The target was a DUF3077 domain-containing protein from Pseudomonas.

Target sequence: MHAKHLAISGDRTGAIAQWELILRDEAALLENPGRHHKTLLIQAHTLHRLHLITRDDLSDLLEQADGALAYAVEALIDCHSGDQAG

Starting nanobody, numbered sequentially along the chain: DVQLVESGGGLVQPGGSLRLSCVASGFIFRISNMGWVRQAPGKGLEWVSDIRLSGTANYADSVKGRFAISRDNAKNTLYLQMNRLKPEDTAVYYCARHSLVGKRYSPEGYEIAGQGTQVTVSS

Folding the sequences together gives this model.
């Protein structure tokens, strides 16, 4: 038989939950969209490399990360149109 | 906080139609995978349908061909068009946000935050 008795869904579940919390953190996203996006991408690929998620799962995560970046860029363009920060 | 407000339920005869709505706030709706789950009297939760942020929709076999899920990201609103309703569709219907930790096609993968809307199909 094999690794079925080693169901580590807790570790997989925890890892995905942490990734999702980062995705959903709007304050962090808007503070620095590029860094937030890079963090999401790196961590998603790590989960796949570690076989904690499937290729289809990875595609879903990447789609959400790209959506969040697009949302943040549009929001900040509207907010920063008249603002020059030092 | 996440808020999901369902509406559009009611009493309808078999073969009738209803359109459910769910207005979302407190999270970034347009990047969320959303769905509907329902609870029939005295039963557990049942997954009905979901729609990805891309607009791709999936349905439980029991409703496929009769129900149509859709979303309007500009209004933060999720819809469920229910046609050819049957008595077995009688339930409280909940709008829900998909959690990546949960399974798809199962109520455990969805986060409910509203009171739901009652659909009663009575002959």
């Amino acid at each position: 038989m094999h690794a079925k008795h080693l169901a580590i869904s807790g570790d997989r579940t925890g890892a995905i939950a942490q990734w999702e919390l980062i995705l959903r953190d709007e304050a962090a996203l808007l503070e620095n969209p590029g860094r937030h996006h890079k963090t999401l991408l790196i961590q998603a690929h790590t989960l796949h490399r570690l076989h904690l998620i499937t290729r289809d799962d990875l595609s879903d995560l990447l789609e959400q990360a790209d959506g969040a970046l697009a949302y943040a860029v549009e929001a900040l363009i509207d907010c920063h149109s008249g603002d020059q920060a030092g | 906080d996440v808020q999901l407000v369902e509406s559009g339920g009611g009493l309808v005869q078999p073969g009738g139609s209803l359109r459910l709505s769910c207005v979302a706030s407190g999270f970034i709706f347009r990047i969320s995978n959303m769905g509907w789950v329902r609870q029939a009297p005295g039963k557990g939760l049942e997954w009905v349908s979901d729609i990805r942020l891309s607009g791709t929709a999936n349905y439980a076999d029991s409703v496929k061909g009769r129900f149509a899920i859709s979303r309007d990201n500009a209004k933060n609103t999720l819809y469920l068009q229910m046609n050819r309703l049957k008595p077995e569709d009688t339930a409280v219907y909940y709008c829900a946000r998909h959690s990546l930790v949960g399974k798809r096609y199962s109520p455990e993968g969805y986060e409910i935050a509203g009171q739901g809307t009652q659909v009663t199909v009575s002959s």

All structures and outcomes described here were predicted rather than measured, and real binding may differ.

## Mutant 1: S32N+S54R+E111D

In the starting binder, Ser32 had no stable partner, Ser54 grazed target Glu63, and Glu111 formed a salt bridge with target Arg24. When S32N+S54R+E111D was modeled, the complex was stabilized, and this mutant became the parent sequence for further edits.

Asn32 hydrogen-bonded to target Arg24, and Arg54 lay against target Glu63. Asp111 kept the salt bridge, although close to the like charge of target Glu20, and binder Ile31 gained a backbone hydrogen bond with target Gln64. The added polar contacts plausibly helped, but no single edit could be credited.

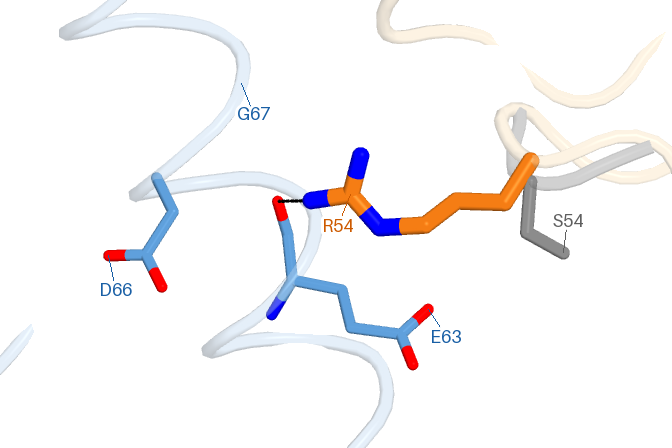
S54R beside target Glu63, Asp66 and Gly67, with the old side chain in gray, the new one in orange and target residues in blue. In every panel, a dashed line is a polar contact in that particular model; a bond that most other predictions lack is treated as absent in the text.

## Mutant 2: I31L

I31L changed an isoleucine that rested on target Leu23, Gly67 and Ala68 and bonded to Gln64. The predicted outlook for binding was strongly negative.

Leu31 reached target Tyr71 but left Leu23 and Gln64. Binder His98 and Ser99 lost their hydrogen bonds to target Arg24 and Glu20, although binder Arg104 gained a salt bridge to target Asp60. Since leucine and isoleucine are isomers, the fit here probably depended on where the side chain branched.

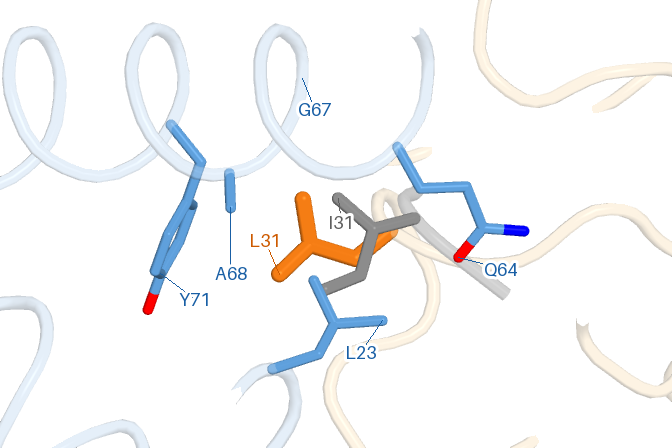
I31L among target Leu23, Gln64, Gly67, Ala68 and Tyr71.

## Mutant 3: V101N

V101N placed an amide where valine had packed against target Thr13, Ile16 and Ala17. The model estimated that it greatly diminished binding.

Asn101 no longer reached Ala17, and the hydrogen bonds from binder His98 and Ser99 disappeared. Burying an amide strips it of water, a cost that this largely nonpolar patch probably could not repay.

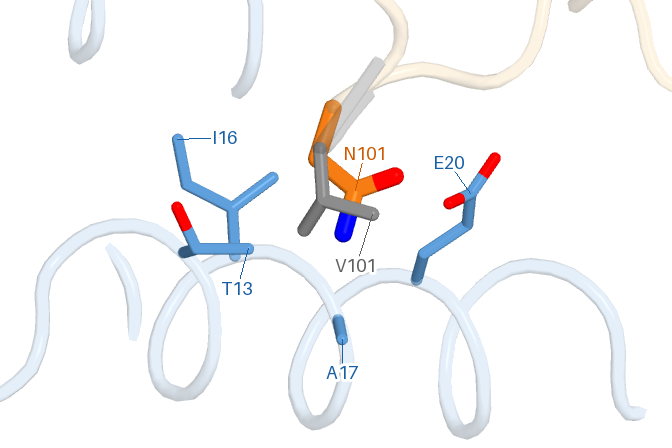
V101N near target Thr13, Ile16, Ala17 and Glu20.

## Mutant 4: N32Y

N32Y replaced the asparagine that hydrogen-bonded to target Arg24. The prediction marked this mutant as a worse binder.

Tyr32 bonded to target Glu20 instead, while binder Arg97 and His98 lost contacts with Arg24 and binder Ser99 lost its bond to Glu20. The large ring appeared to gain its new bond by disturbing an existing polar network.

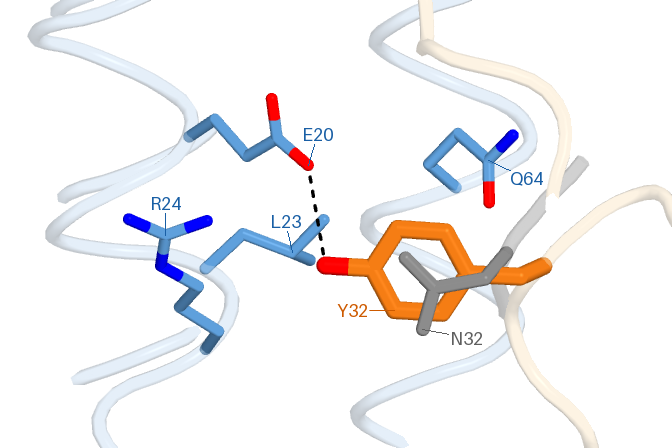
N32Y with target Glu20, Leu23, Arg24 and Gln64.

## Mutant 5: S99K

S99K introduced lysine where serine had hydrogen-bonded to target Glu20. Against the parent sequence, the mutant lost on predicted affinity.

Despite the nearby acid, Lys99 found no lasting partner. The binder shifted on the target, and its Ile31 and Leu53 lost contacts with target Gln64. Lysine was perhaps too long to use a partner that serine reached at short range.

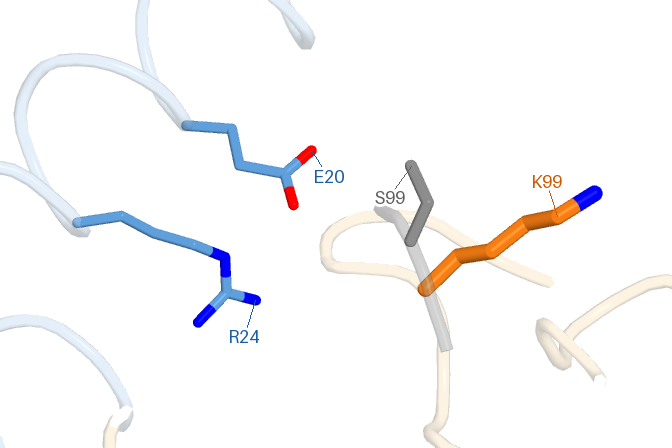
S99K beside target Glu20 and Arg24.

## Mutant 6: V101Y

V101Y substituted an aromatic ring for the valine on target Thr13, Ile16 and Ala17. Its computed effect on binding was negative.

Tyr101 touched the same residues, but binder Ser99 lost its bond to target Glu20 and binder Leu100 left target Ile16. The patch seemed to accept a ring more readily than asparagine, though at the expense of neighboring contacts.

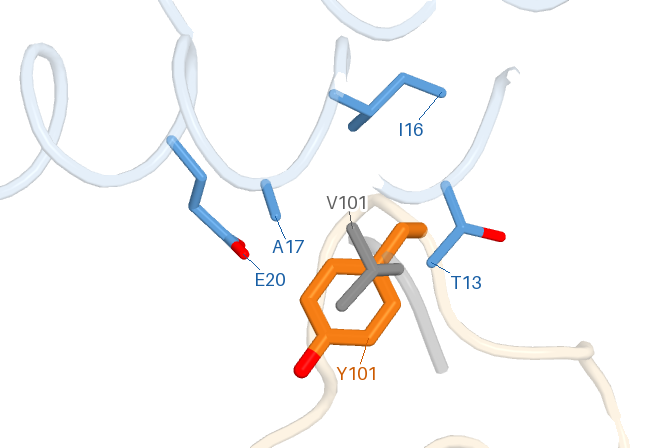
V101Y near target Thr13, Ile16, Ala17 and Glu20.

## Mutant 7: G109A

G109A added a methyl group at a position with no persistent target contact. When it was modeled, the complex was stabilized, and the mutant became the new parent sequence.

Ala109 also stayed clear of the target. However, binder Leu100 and Val101 both gained backbone hydrogen bonds with target Arg12, and Leu100 exchanged packing against target Trp19, Glu20 and Gln64 for contact with Asp57. Alanine allows fewer backbone conformations than glycine, so it may have acted indirectly by favoring a better-fitting loop shape.

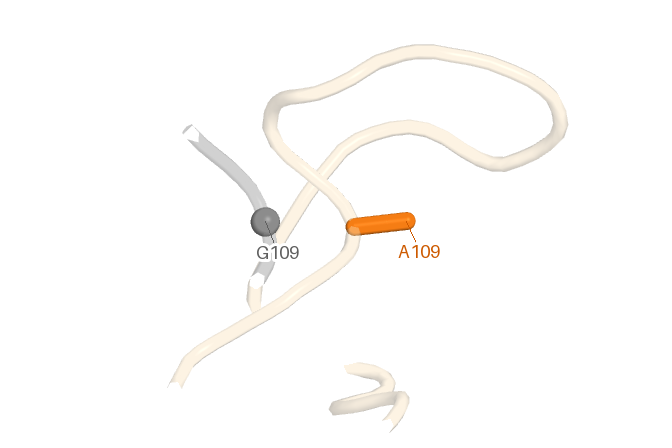
G109A, with no target residue near enough to be drawn.

## Mutant 8: R104F

R104F removed an arginine that, in the new parent sequence, formed a salt bridge with target Asp60. The predicted binding outlook was much poorer.

Phe104 made no stable contact, and binder Leu100 lost its hold on target Arg12, Asp57 and Leu61. A nonpolar ring cannot replace an ion pair, and the change apparently unsettled the rest of the loop.

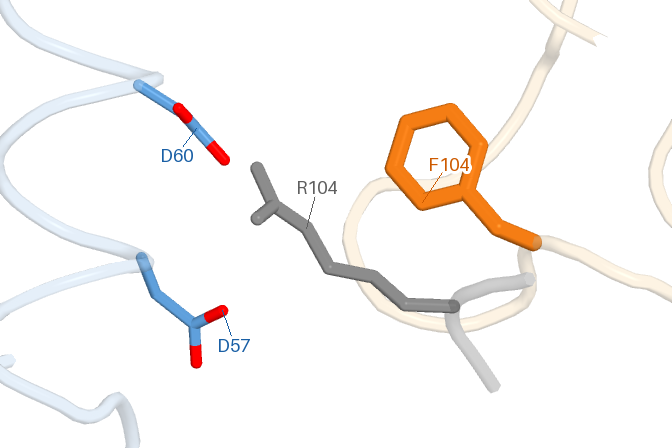
R104F beside target Asp57 and Asp60.

## Mutant 9: R30K+R54H+R104N

R30K+R54H+R104N replaced arginines paired with target Glu74, Glu63 and Asp60, respectively; Arg30 also leaned on target Tyr71. The model estimated a large loss of binding.

Lys30 preserved the contacts of its predecessor, whereas His54 only brushed Glu63 and Asn104 had no partner. The loss of salt bridges to neighboring acids on the target was the likeliest cause, although this mutant alone could not apportion it.

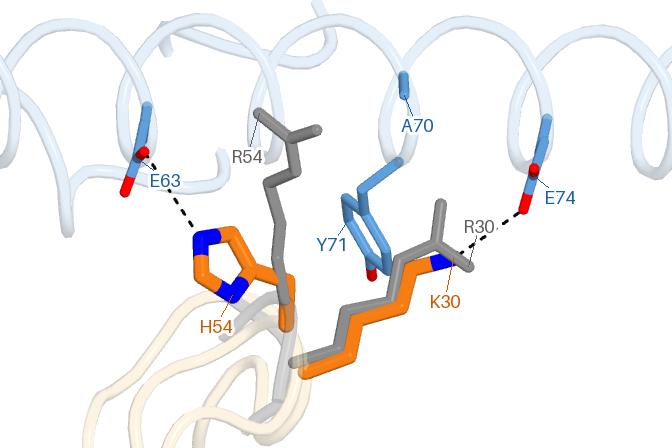
R30K and R54H with target Glu63, Ala70, Tyr71 and Glu74.

## Mutant 10: R104N

R104N alone exchanged the arginine paired with target Asp60 for a short, neutral amide. The mutant was predicted to be a worse binder.

Asn104 did not engage the target, and binder Leu100 and Val101 lost their backbone bonds with target Arg12. This supported a role for the long, positive side chain. The penalty was smaller than in mutant 9, suggesting that R30K, R54H or both had added to the loss there.

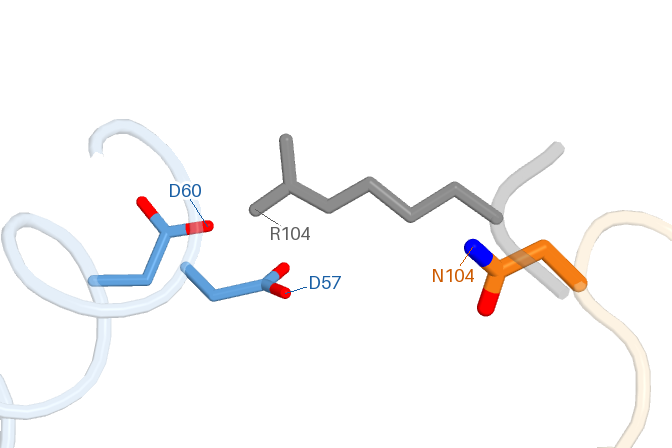
R104N beside target Asp57 and Asp60.

## Mutant 11: N32W+R52N+R54H

N32W+R52N+R54H altered the asparagine bonded to target Arg24, the arginine bridging target Asp60 and Glu63, and the other arginine on Glu63. Against the parent sequence, the mutant lost heavily on predicted affinity.

Trp32 settled against target Glu20 and Leu23 without the bond to Arg24, Asn52 had no stable partner, and His54 scarcely reached Glu63. The new packing presumably could not offset the combined loss of polar interactions.

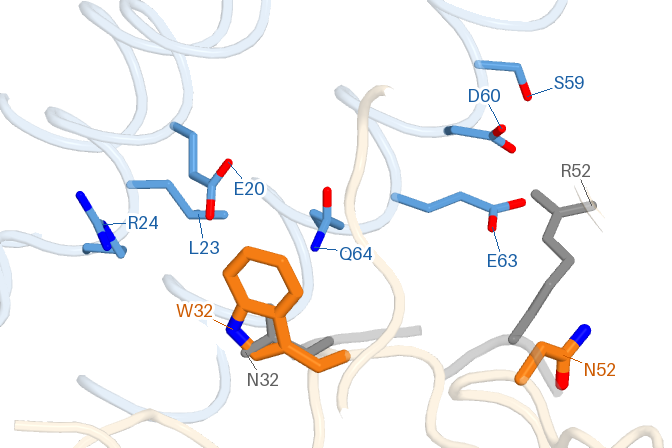
N32W and R52N with target Glu20, Leu23, Arg24, Asp60 and Glu63.

## Mutant 12: N33P

N33P changed an asparagine that only skimmed target Asp60 and Gln64. Its computed effect on binding was strongly negative.

Pro33 retained a marginal contact with Gln64, but binder Leu100 left target Asp57 and Leu61, and binder Val101 lost its bond to target Arg12. Proline restricts the backbone and lacks an amide hydrogen, so it may have distorted the structure supporting the binding loops.

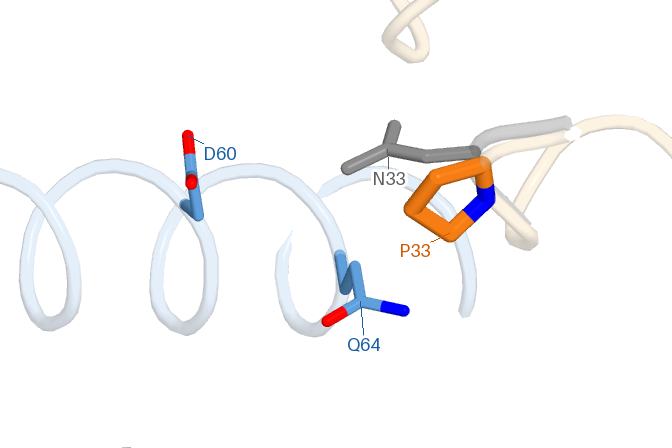
N33P near target Asp60 and Gln64.

## Mutant 13: I28P+L100R+R104K

Before I28P+L100R+R104K, Ile28 lay on target Glu26 and Tyr71, and Arg104 paired with target Asp60. Leu100 packed against target Ile16, Asp57 and Leu61, with backbone bonds to Arg12 and Glu20. When the edits were modeled, the complex was severely destabilized.

The binder could not be placed reliably, so no new contacts could be interpreted. A constrained backbone at position 28 or a charge at the partly nonpolar site of position 100 may have contributed.

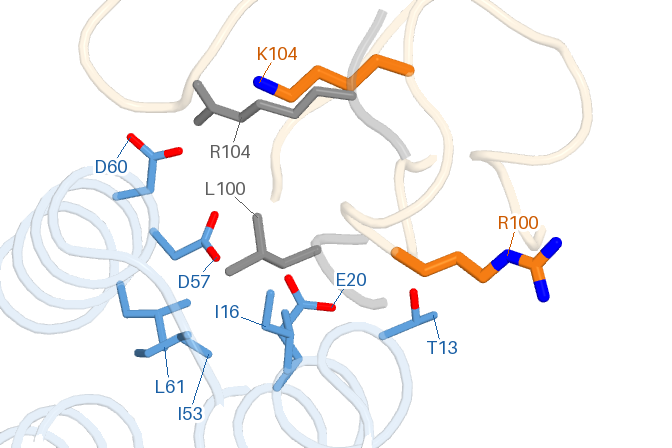
L100R and R104K with target Ile16, Glu20, Asp57, Asp60 and Leu61.

## Mutant 14: R52E

R52E reversed the charge of the residue bridging target Asp60 and Glu63. The predicted outlook for binding was very unfavorable.

Glu52 made no lasting contact, and binder Ile31 and Leu100 lost backbone bonds with target Gln64 and Arg12, respectively. Repulsion from the acidic surface probably compounded the loss of the salt bridges.

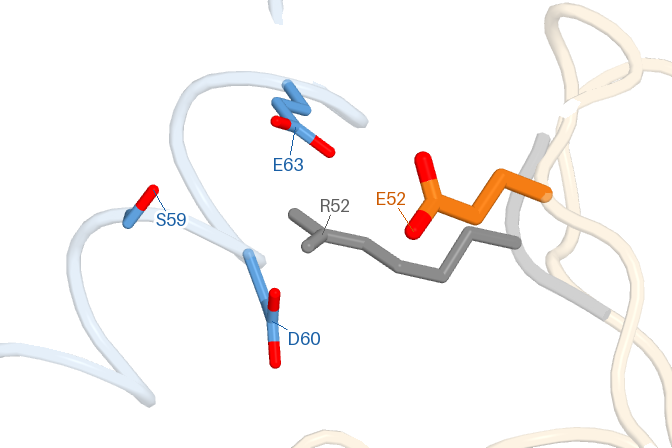
R52E beside target Ser59, Asp60 and Glu63.

## Mutant 15: I28N+R30V+D111E

I28N+R30V+D111E changed the isoleucine on target Glu26 and Tyr71, the arginine on target Tyr71 and Glu74, and the aspartate paired with target Arg24. The model estimated that binding fell sharply.

Asn28 added hydrogen bonds to the same partners and Glu111 kept the salt bridge, but Val30 retained only Tyr71. Binder Ile31 also left target Leu23 and Gly67, and binder Arg52 lost its bridge to target Asp60. The lost ion pairs and altered packing seemingly outweighed the new bonds, though no edit was isolated.

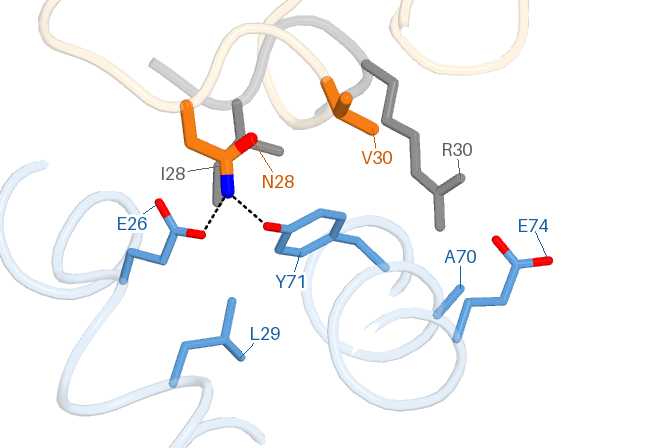
I28N and R30V with target Glu26, Leu29, Ala70, Tyr71 and Glu74.

## Mutant 16: N32S+V101A+Y110F

N32S+V101A+Y110F trimmed the asparagine bonded to target Arg24, the valine on target Thr13, Ile16 and Ala17, and a tyrosine with no stable target contact. The prediction indicated a worse binder.

Neither Ser32 nor Phe110 engaged the target. Ala101 kept the backbone bond with target Arg12 but fell short of Ala17. The shorter side chains at positions 32 and 101 could each have contributed by giving up a contact.

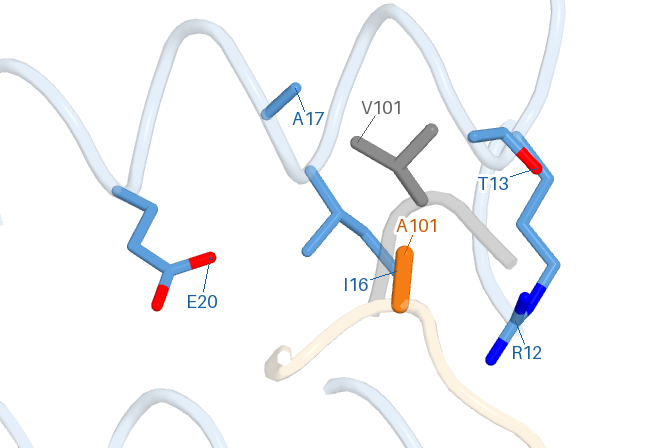
V101A near target Arg12, Thr13, Ile16 and Ala17.

## Mutant 17: I31Y

I31Y put tyrosine in place of the isoleucine seated on target Leu23, Gly67 and Ala68. Against the parent sequence, the mutant fell far behind on predicted affinity.

No dependable binding arrangement emerged, so contacts could not explain the result. Glycine and alanine let a partner approach a helix closely, and the ring may have been too bulky for so tight a fit.

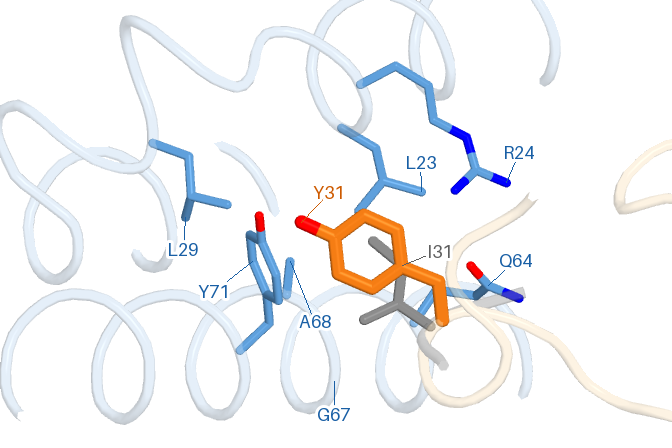
I31Y among target Leu23, Gln64, Gly67, Ala68 and Tyr71.

## Mutant 18: R30N+L100K+V101Q

R30N+L100K+V101Q replaced the arginine on target Tyr71 and Glu74, the leucine on target Ile16, Asp57 and Leu61, and the valine on target Thr13, Ile16 and Ala17. The computed effect on binding was markedly negative.

Asn30 lost the salt bridge and only grazed Tyr71. Lys100 gained a bridge to target Asp60, while Gln101 kept its packing but lost the backbone bond with target Arg12. These losses, together with polar groups lying on nonpolar surface, probably cost more than the new ion pair returned.

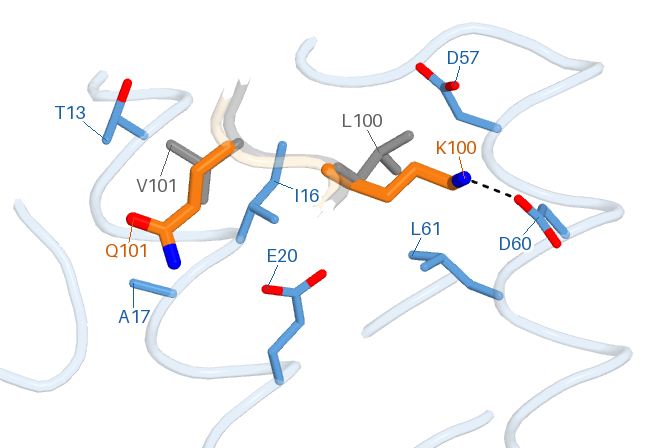
L100K and V101Q with target Thr13, Ile16, Ala17, Asp60 and Leu61.

## Mutant 19: I28F

I28F enlarged the hydrophobic residue resting on target Glu26 and Tyr71. When it was modeled, the complex was destabilized.

Phe28 kept the same partners, so the contacts did not account for the difference. A flat ring may simply have fitted less well than a branched chain.

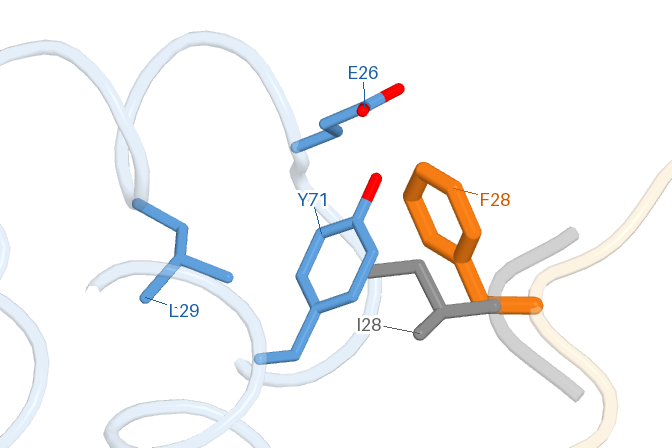
I28F beside target Glu26, Leu29 and Tyr71.

## The resulting design

The best design overall was mutant 7, which carried S32N+S54R+G109A+E111D and was predicted to bind far better than the starting nanobody.

Final sequence: DVQLVESGGGLVQPGGSLRLSCVASGFIFRINNMGWVRQAPGKGLEWVSDIRLRGTANYADSVKGRFAISRDNAKNTLYLQMNRLKPEDTAVYYCARHSLVGKRYSPEAYDIAGQGTQVTVSS

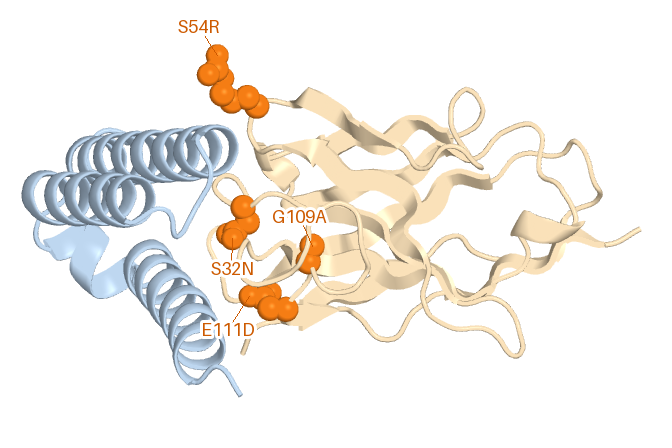
The whole final complex, with the target in pale blue, the binder in pale orange and side chains that differ from the start as orange spheres.

The predictions favored a binder that met the target's acidic helical face with long, positive side chains: Arg52, Arg54 and Arg104 around target Asp60 and Glu63, and Arg30 at target Glu74. Nonpolar contacts were best served by branched aliphatic residues, namely Ile28 on target Tyr71, Ile31 on target Leu23, Gly67 and Ala68, and Leu100 and Val101 around target Ile16. Near target Glu20 and Arg24, the preferred binder used compact polar residues, Asn32, Ser99 and Asp111, while away from the contact surface alanine was favored over glycine at position 109.

The predictions disfavored removing or reversing the binder's positive charges, placing polar side chains on the nonpolar patches, and introducing lysine at position 99 or proline at position 33. They also argued against aromatic rings at binder positions 28, 31, 32, 101 and 104, and at position 31 against even a change in branching.